# Nanobody variants against a Bacteroidota lipocalin-like domain-containing protein

Target sequence: MLKSRYLLIPCVILMCACGIGTNDPIIGKWQVVKEVNKIKDAKIDTTTIKISNFTYNQFNFKTAKNLEITTKAKKSSYDYSINDRVLRFVADGKTTHYGIQKVDQDSLVLYREENWANTIRISSTLYFKKVE

Starting nanobody, numbered sequentially like the target: QVQLQESGGGLVQAGGSLRLSCAASGSTDDIVWMGWYRQAPGKEREQVAGIFITGTTEYADSVKGRFTISRDNDTVYLQMNSLKPEDTAVYYCAAPPWNFILAGGRYKYWGQGTQVTVSS

Computed backbone of the complex, before any changes:
């Protein structure tokens, strides 16, 4: 009768935290594969579009609070937050906002716009692929 | 990696004219706006005029009707007419890149400046 109780399977090994930290798909390193930039000039009713493939621009969400951005010119680190699909961080004394339009295992799409002047709207859409 | 080279500054009498030039070189296809700032002694640097790649222009109120900005490819000109002593300043060319504007920074490429002196 005592031998049958030693067959209990410890569930703790199955819970070995190997899945902890993989539940947030945005964590990790992302390579920009396309940038779509638009300038809308309402004064002359035009939209100018520039599409660029930047292989050197990366966003690395190193932790839930630390974002590293690498460009050709420099690598910079920021404290970030995400609320309601809006990424926020402070760069050069100014709060930066990106709308998170898509995030899954291998794709991230960020959107930002800014009014430059009363009639000029500049926007950027960044398309990323996950990097290991 | 944009370099801006300014020319056309100098000494002129009040009521006179000067034409400033700013030639951009390097990775210029990232430039969406070029413009002029000026800084008089003891004052903060202020925007004077700007032009977007769309051709839309903007001017400070103090220079409207007297200054005209124009663009020919990667060169921007500032025609300054009816100059006043209060226009005396170092004039700087500037060009913010796409990526720095949209990454939240207000980084601009700057020229070295050209002195404009308007005598009474």
């Amino acid at each position: 009768m005592l031998k049958s109780r030693y067959l209990l399977i410890p569930c703790v090994i199955l819970m070995c935290a190997c899945g902890i930290g993989t539940n947030d798909p945005i964590i990790g390193k992302w390579q920009v594969v396309k940038e779509v930039n638009k300038i809308k000039d309402a004064k002359i009713d035009t939209t100018t579009i520039k599409i660029s493939n930047f292989t050197y621009n990366q966003f690395n969400f190193k932790t839930a609070k630390n974002l590293e951005i690498t460009t050709k010119a420099k690598k910079s680190s920021y404290d970030y937050s995400i609320n309601d699909r809006v990424l926020r961080f402070v760069a050069d004394g100014k709060t930066t906002h990106y709308g998170i339009q898509k995030v899954d295992q291998d794709s991230l799409v960020l959107y930002r716009e800014e009014n430059w002047a009363n009639t000029i709207r500049i926007s950027s859409t960044l398309y990323f692929k996950k990097v290991e | 990696q944009v370099q801006l080279q300014e020319s056309g500054g100098g000494l002129v009498q009040a009521g006179g004219s000067l034409r400033l030039s700013c030639a951009a070189s390097g990775s210029t296809d990232d430039i969406v706006w070029m413009g002029w700032y000026r800084q008089a002694p003891g004052k903060e640097r202020e925007q004077v005029a700007g032009i977007f790649i769309t051709g839309t222009t903007e001017y400070a109120d103090s220079v409207k009707g007297r200054f005209t900005i124009s663009r020919d490819n990667d060169t921007v000109y500032l025609q300054m007419n009816s100059l006043k002593p209060e226009d005396t300043a170092v004039y700087y060319c500037a060009a913010p890149p796409w990526n720095f504007i949209l990454a939240g920074g207000r980084y601009k490429y700057w020229g070295q400046g050209t002195q404009v002196t308007v005598s009474s």

All structures, gains, losses and neutral effects described here are computed rather than measured.

## 1. p.Phe52Ile + p.Thr54Arg + p.Trp98Phe

Applied to the starting nanobody, these mutations yield a much looser predicted binder. Originally, CDR2 Phe52 packs against target Ile39, Trp116 and Ile120, Thr54 hydrogen-bonds to target Asp41, and CDR3 Trp98 covers target Asn37, Lys38, Ile39 and Ile122. The variant cannot be placed reliably, perhaps because both aromatic contacts shrink. The starting design remains the current lead.

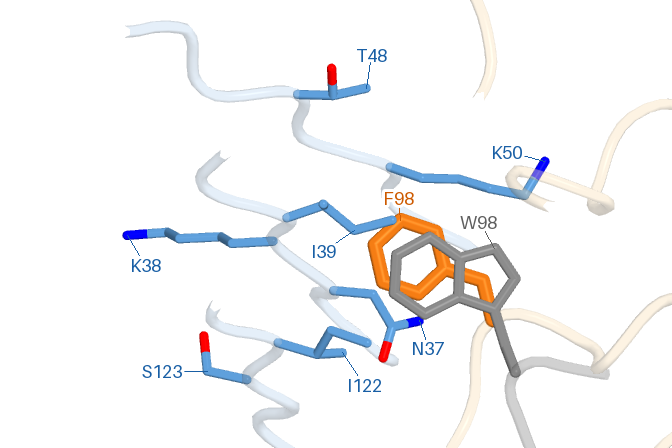
Position 98 in p.Trp98Phe (old side chain gray, new orange), with target Asn37, Lys38, Ile39 and Ile122 in blue. Here and below, any dashes link polar atoms that lie close in one sampled model; the discussion ignores those that don't recur across predictions.

## 2. p.Thr56Pro + p.Phe100Asp + p.Gly104Tyr

If these mutations are engineered in, the target is expected to find a far looser partner. Proline lacks the hydroxyl with which CDR2 Thr56 bonds to target Asp41. CDR3 Phe100 and Gly104 make little contact, but replacing them could disturb the loop. No dependable pose emerges to separate these explanations.

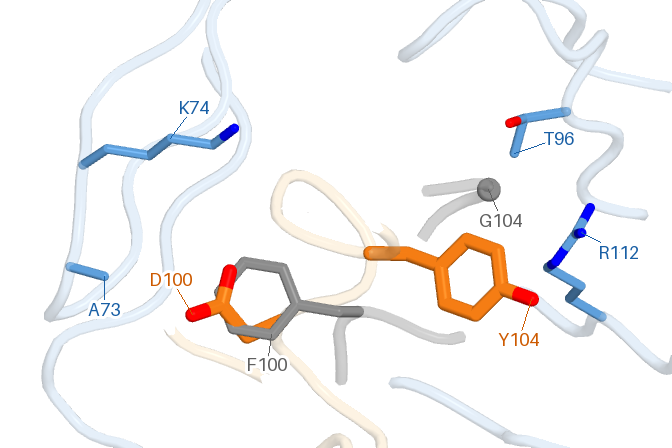
Mutations p.Phe100Asp + p.Gly104Tyr, overlaid on the earlier pose, with target Ala73, Lys74, Thr96 and Arg112.

## 3. p.Ile101Leu + p.Gly105Val

For this CDR3 pair, the predicted consequence for complex formation is essentially nil. Ile101 only grazes the target, whereas leucine packs against target Glu114, Ile122, Ser123 and Ser124 and makes a backbone hydrogen bond to target Tyr98. Val105 stays peripheral. The added contacts bring no evident benefit, and the current lead stands.

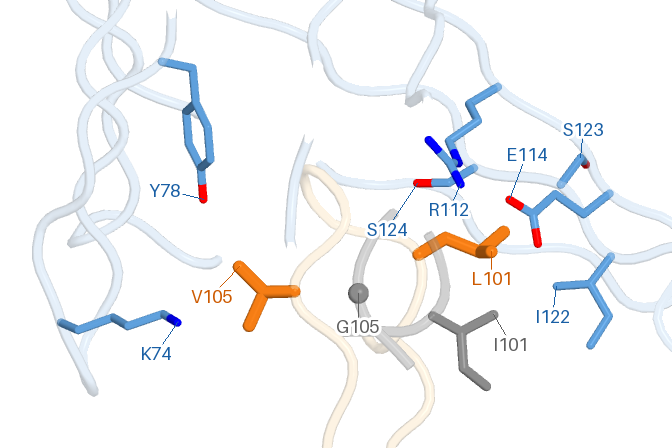
Mutations p.Ile101Leu + p.Gly105Val, with target Tyr78, Glu114, Ile122 and Ser124.

## 4. p.Thr56Tyr + p.Glu58Asn + p.Ala103Ser

With these mutations in place, the nanobody is predicted to bind much worse. Tyrosine keeps a hydroxyl at position 56, but probably holds it too far out to reproduce threonine's bond to target Asp41. Glu58 and Ala103 contribute little contact beforehand. The variant's pose is unresolved, leaving the cause uncertain.

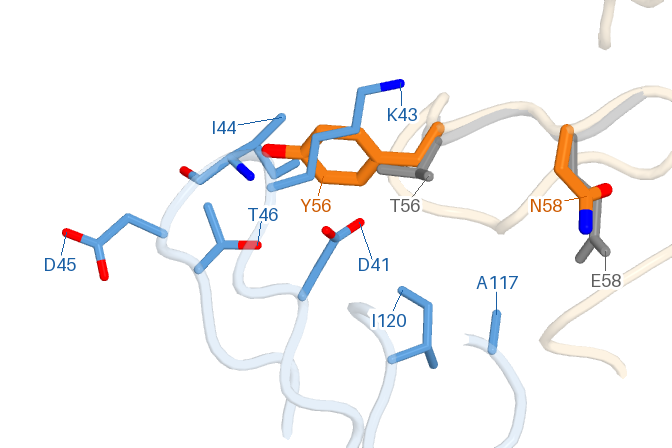
Mutations p.Thr56Tyr + p.Glu58Asn, overlaid on the earlier pose, with target Asp41, Lys43 and Ala117.

## 5. p.Asp29Tyr + p.Phe52Leu + p.Thr57Leu

This combination yields a far looser binder in the model. Tyrosine removes a negative charge from CDR1 position 29, whose backbone bonds to target Lys50, while leucine replaces the ring lying against target Trp116. Thr57 only brushes target Lys43. Without a trustworthy pose, weakened aromatic packing is just one possible explanation.

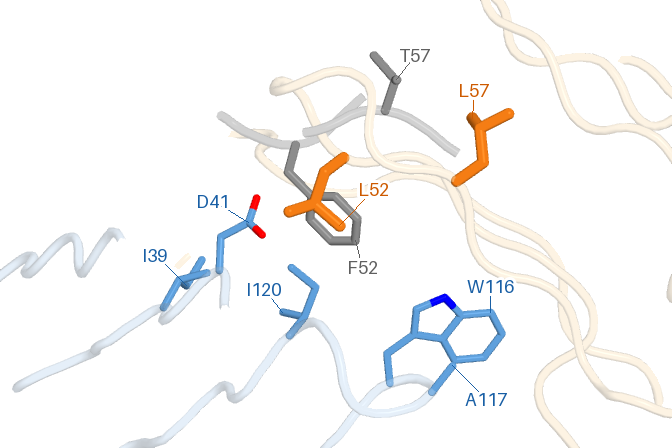
Mutations p.Phe52Leu + p.Thr57Leu, with target Ile39, Trp116 and Ile120.

## 6. p.Phe52Leu + p.Ile53Phe

If this CDR2 pair is introduced, the target is predicted to find a looser partner. Both original residues pack against target Ile39, and the variant has no settled pose. Every variant replacing Phe52 so far fares worse, suggesting that its flat ring matters and that a neighbouring phenylalanine cannot stand in for it.

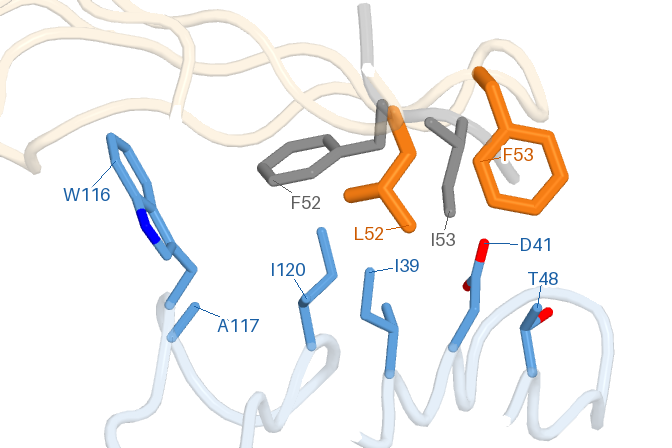
Mutations p.Phe52Leu + p.Ile53Phe, with target Ile39, Trp116 and Ile120.

## 7. p.Ile101Glu + p.Gly104Asn

The computed effect of this pair on complex formation is a loss. Ile101 lies near target Arg112 and Glu114, so glutamate could meet repulsion as well as attraction. Asparagine may restrict the backbone at Gly104, which skims target Ala91. The variant's placement is too uncertain to confirm either idea.

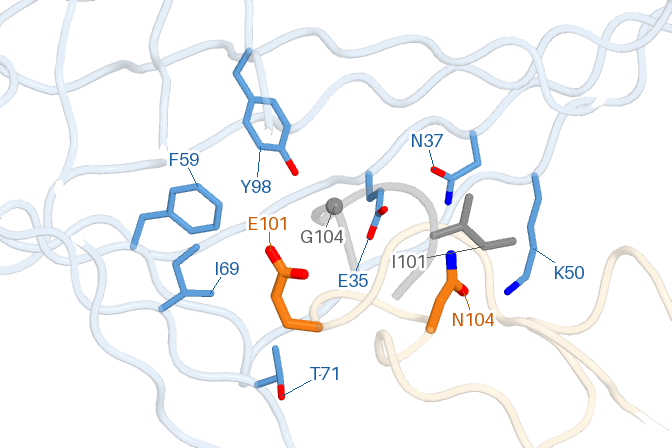
Mutations p.Ile101Glu + p.Gly104Asn, overlaid on the earlier pose, with target Phe59, Ile69, Thr71 and Tyr98.

## 8. p.Trp33Tyr + p.Ile101Trp + p.Gly105Asp

Carrying these mutations, the nanobody is expected to bind better, and becomes the current lead. CDR1 Tyr33 preserves the packing against target Trp116. Trp101 turns a glancing contact into packing on target Arg112, Ile122 and Ser124, a surface that plausibly suits a broad ring. This may outweigh Asp105 sitting near the like-charged target Asp92, and Trp98 leaving target Ile122.

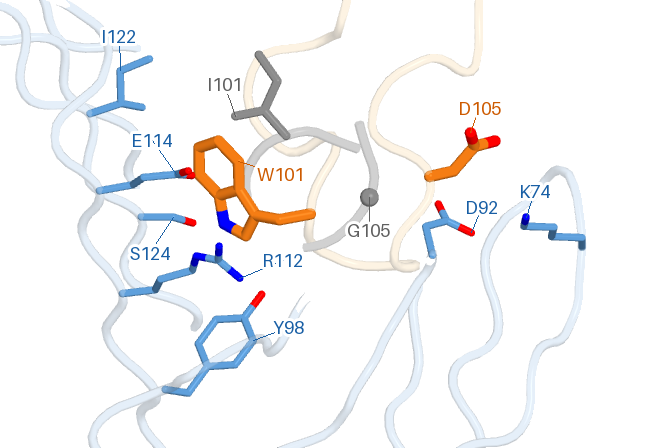
Mutations p.Ile101Trp + p.Gly105Asp, with target Asp92, Arg112, Ile122 and Ser124.

## 9. p.Ser27Tyr + p.Val32Phe

Applied to the current lead, this CDR1 pair yields a tighter predicted binder and is carried forward. Tyr27 hydrogen-bonds to target Ser52 where serine had no stable contact. Phe32 packs on target Ile122, which valine scarcely reaches, probably improving hydrophobic burial. Trp98 also regains that residue, and Asp29 forms a salt bridge with target Lys50, although Arg106 loses its bridge to target Glu114.

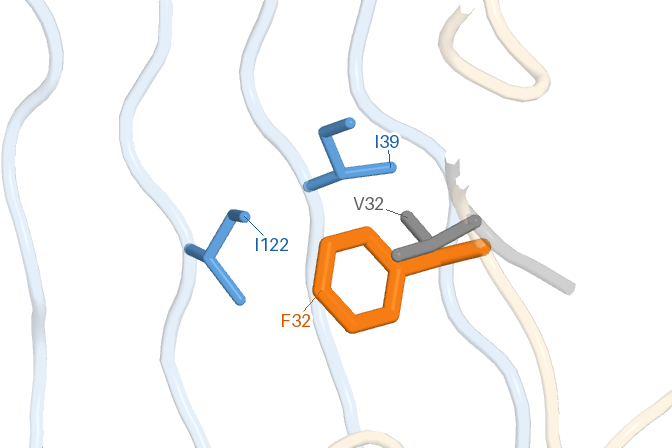
Mutation p.Val32Phe, with target Ile39 and Ile122.

## 10. p.Tyr107Phe + p.Lys108Gly

If these CDR3 mutations are added, the target is expected to find a tighter partner, making this variant the current lead. Phe107 gives up tyrosine's hydrogen bond and packing with target Tyr78, and position 108 makes no lasting contact either way. Asn99 gains a hydrogen bond to target Ser124, but the contacts do not clearly explain the improvement.

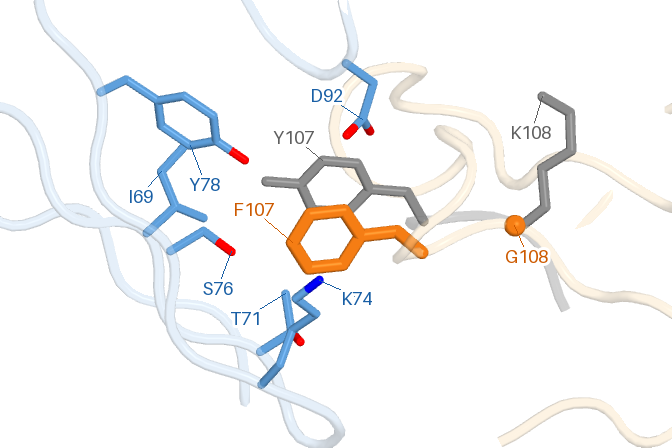
Mutations p.Tyr107Phe + p.Lys108Gly, with target Lys74, Tyr78 and Asp92.

## 11. p.Pro96Ala + p.Pro97Thr

For this pair, the modelled consequence is a gain in binding, and both mutations are kept. Ala96 packs against target Trp116 as proline did, while position 97 stays out of contact. Removing the prolines may let CDR3 relax, and the pose shifts. Phe32 reaches target Ile39 as Phe52 leaves it, Phe100 meets target Ala73, and Asp30 takes over the bridge to target Lys50 from Asp29.

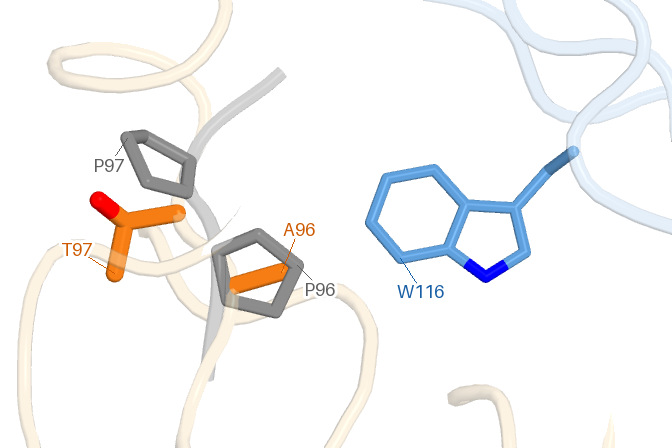
Mutations p.Pro96Ala + p.Pro97Thr, with target Trp116.

## 12. p.Trp98Met + p.Ala103Phe

With this pair in place, predicted binding is much worse than the current lead's. Met98 retains target Asn37 and Ile39 but loses tryptophan's reach to target Lys38 and Ile122. Ala103 packs on target Ile69 and bonds through its backbone to target Tyr78, whereas phenylalanine rests on target Lys74 instead. Phe100 moves onto target Trp116 and Ile122, apparently without compensating.

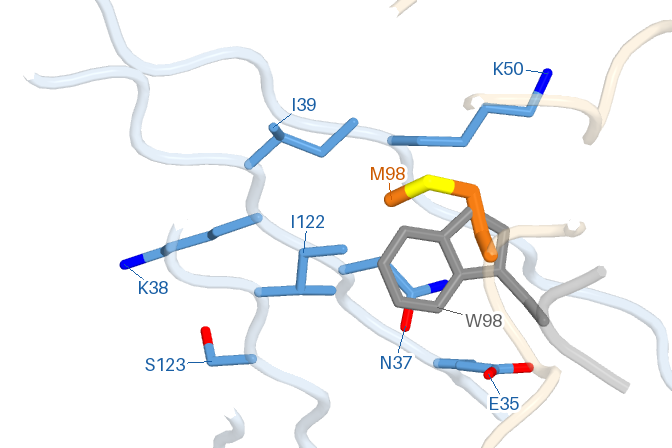
Mutation p.Trp98Met, with target Asn37, Lys38, Ile39 and Ile122.

## 13. p.Gly104Met + p.Arg106Lys

These CDR3 mutations yield a far looser predicted binder than the current lead. Met104 adds packing on target Lys74, Tyr78 and Ala91, but Leu102 loses target Asn57 and Phe59, suggesting a displaced loop. Lys106 stays against target Trp116 yet lacks the salt bridge to target Glu114 that arginine has regained in the current lead.

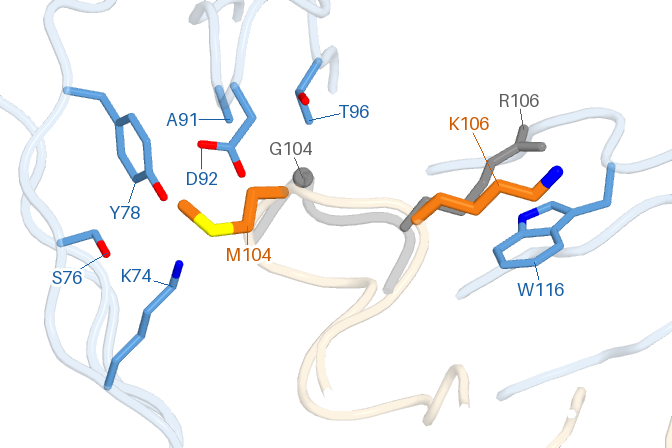
Mutations p.Gly104Met + p.Arg106Lys, with target Lys74, Tyr78, Ala91 and Trp116.

## 14. p.Thr56Arg + p.Trp101Thr

If this pair is engineered in, the target is predicted to find a much looser partner. Arg56 forms a salt bridge with target Asp41, but approaches the positive target Lys43, and Thr54 loses its own bond to that aspartate. Thr101 still contacts target Arg112 but seems too small to cover target Ile122, Ser123 and Ser124 as tryptophan does. The current lead is retained.

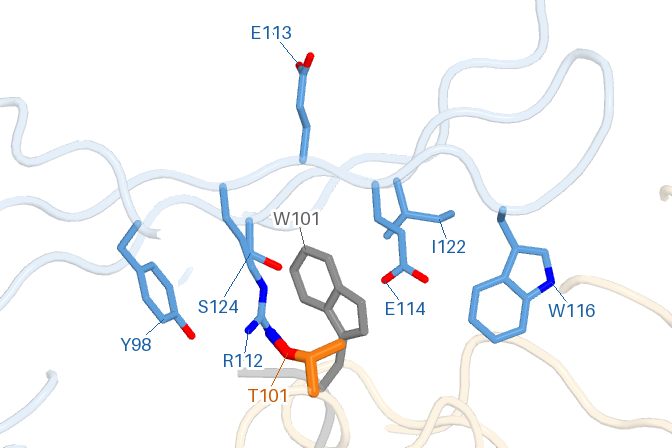
Mutation p.Trp101Thr, with target Arg112, Ile122 and Ser124.

## 15. p.Tyr33Trp + p.Trp101Val + p.Ala103Ser

The predicted result of this combination is a loss in binding relative to the current lead. Trp33 hardly meets target Trp116, which tyrosine packs against. Val101 contacts target Thr96 and Arg112 but abandons the strand around target Ile122. Ser103 loses alanine's contacts with target Ile69 and Tyr78. The pose also shifts, so any of these mutations could be responsible.

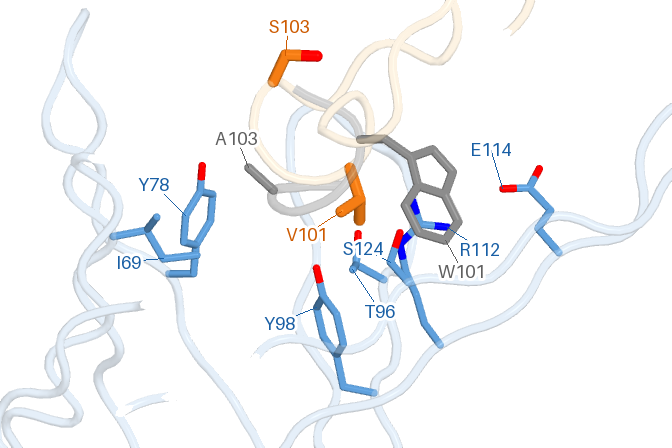
Mutations p.Trp101Val + p.Ala103Ser, with target Ile69, Tyr78, Thr96 and Arg112.

## 16. p.Phe32Pro + p.Ala103Val

With these mutations, the nanobody is expected to bind far worse than the current lead. Phe32 spans target Ile39, Trp116 and Ile122, while proline only skims the first. Ile53 and Thr54 also lose target Ile39, likely leaving that hydrophobic patch poorly covered. Val103 keeps target Ile69 but loses the backbone bond to target Tyr78.

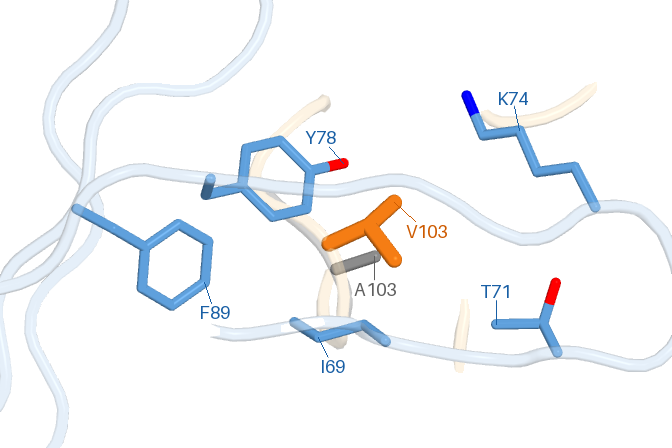
Mutation p.Ala103Val, with target Ile69, Thr71 and Tyr78.

## Best design and what the target wants

Variant 11 is the best overall, with a confidently modelled interface and far better predicted binding than the start. It combines the mutations of variants 8 through 11.

Final sequence: QVQLQESGGGLVQAGGSLRLSCAASGYTDDIFYMGWYRQAPGKEREQVAGIFITGTTEYADSVKGRFTISRDNDTVYLQMNSLKPEDTAVYYCAAATWNFWLAGDRFGYWGQGTQVTVSS

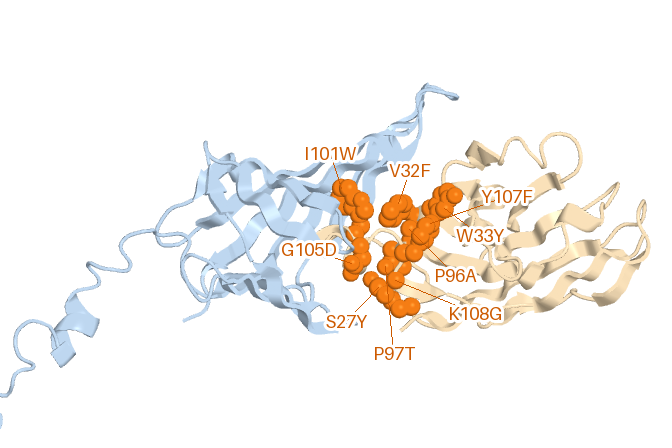
The final complex, with the target pale blue, the nanobody pale orange and side chains differing from the start as orange spheres.

Because mutations always come in groups, individual preferences are inferences. The predictions favor aromatic cover of the hydrophobic surface formed by target Ile39, Trp116, Ile120 and Ile122, supplied by nanobody Phe32, Tyr33, Phe52 and Trp98, with Trp101 extending across target Arg112 and Ser124.

Around this core, they favor short hydroxyl side chains, nanobody Thr54 and Thr56, at target Asp41. Nanobody Asp30, Asp105 and Arg106 offer complementary charges to target Lys50, Lys74 and Glu114, respectively. In CDR3, they favor Leu102 against target Phe59, a small Ala103 beside target Ile69 and Tyr78, glycine at 104, and alanine and threonine over the prolines at 96 and 97.

The predictions disfavor shrinking the nanobody's rings at 32, 52, 98 or 101, replacing Thr56, or enlarging 103 or 104. Extra contacts alone are a poor guide, especially when existing ones are lost in exchange.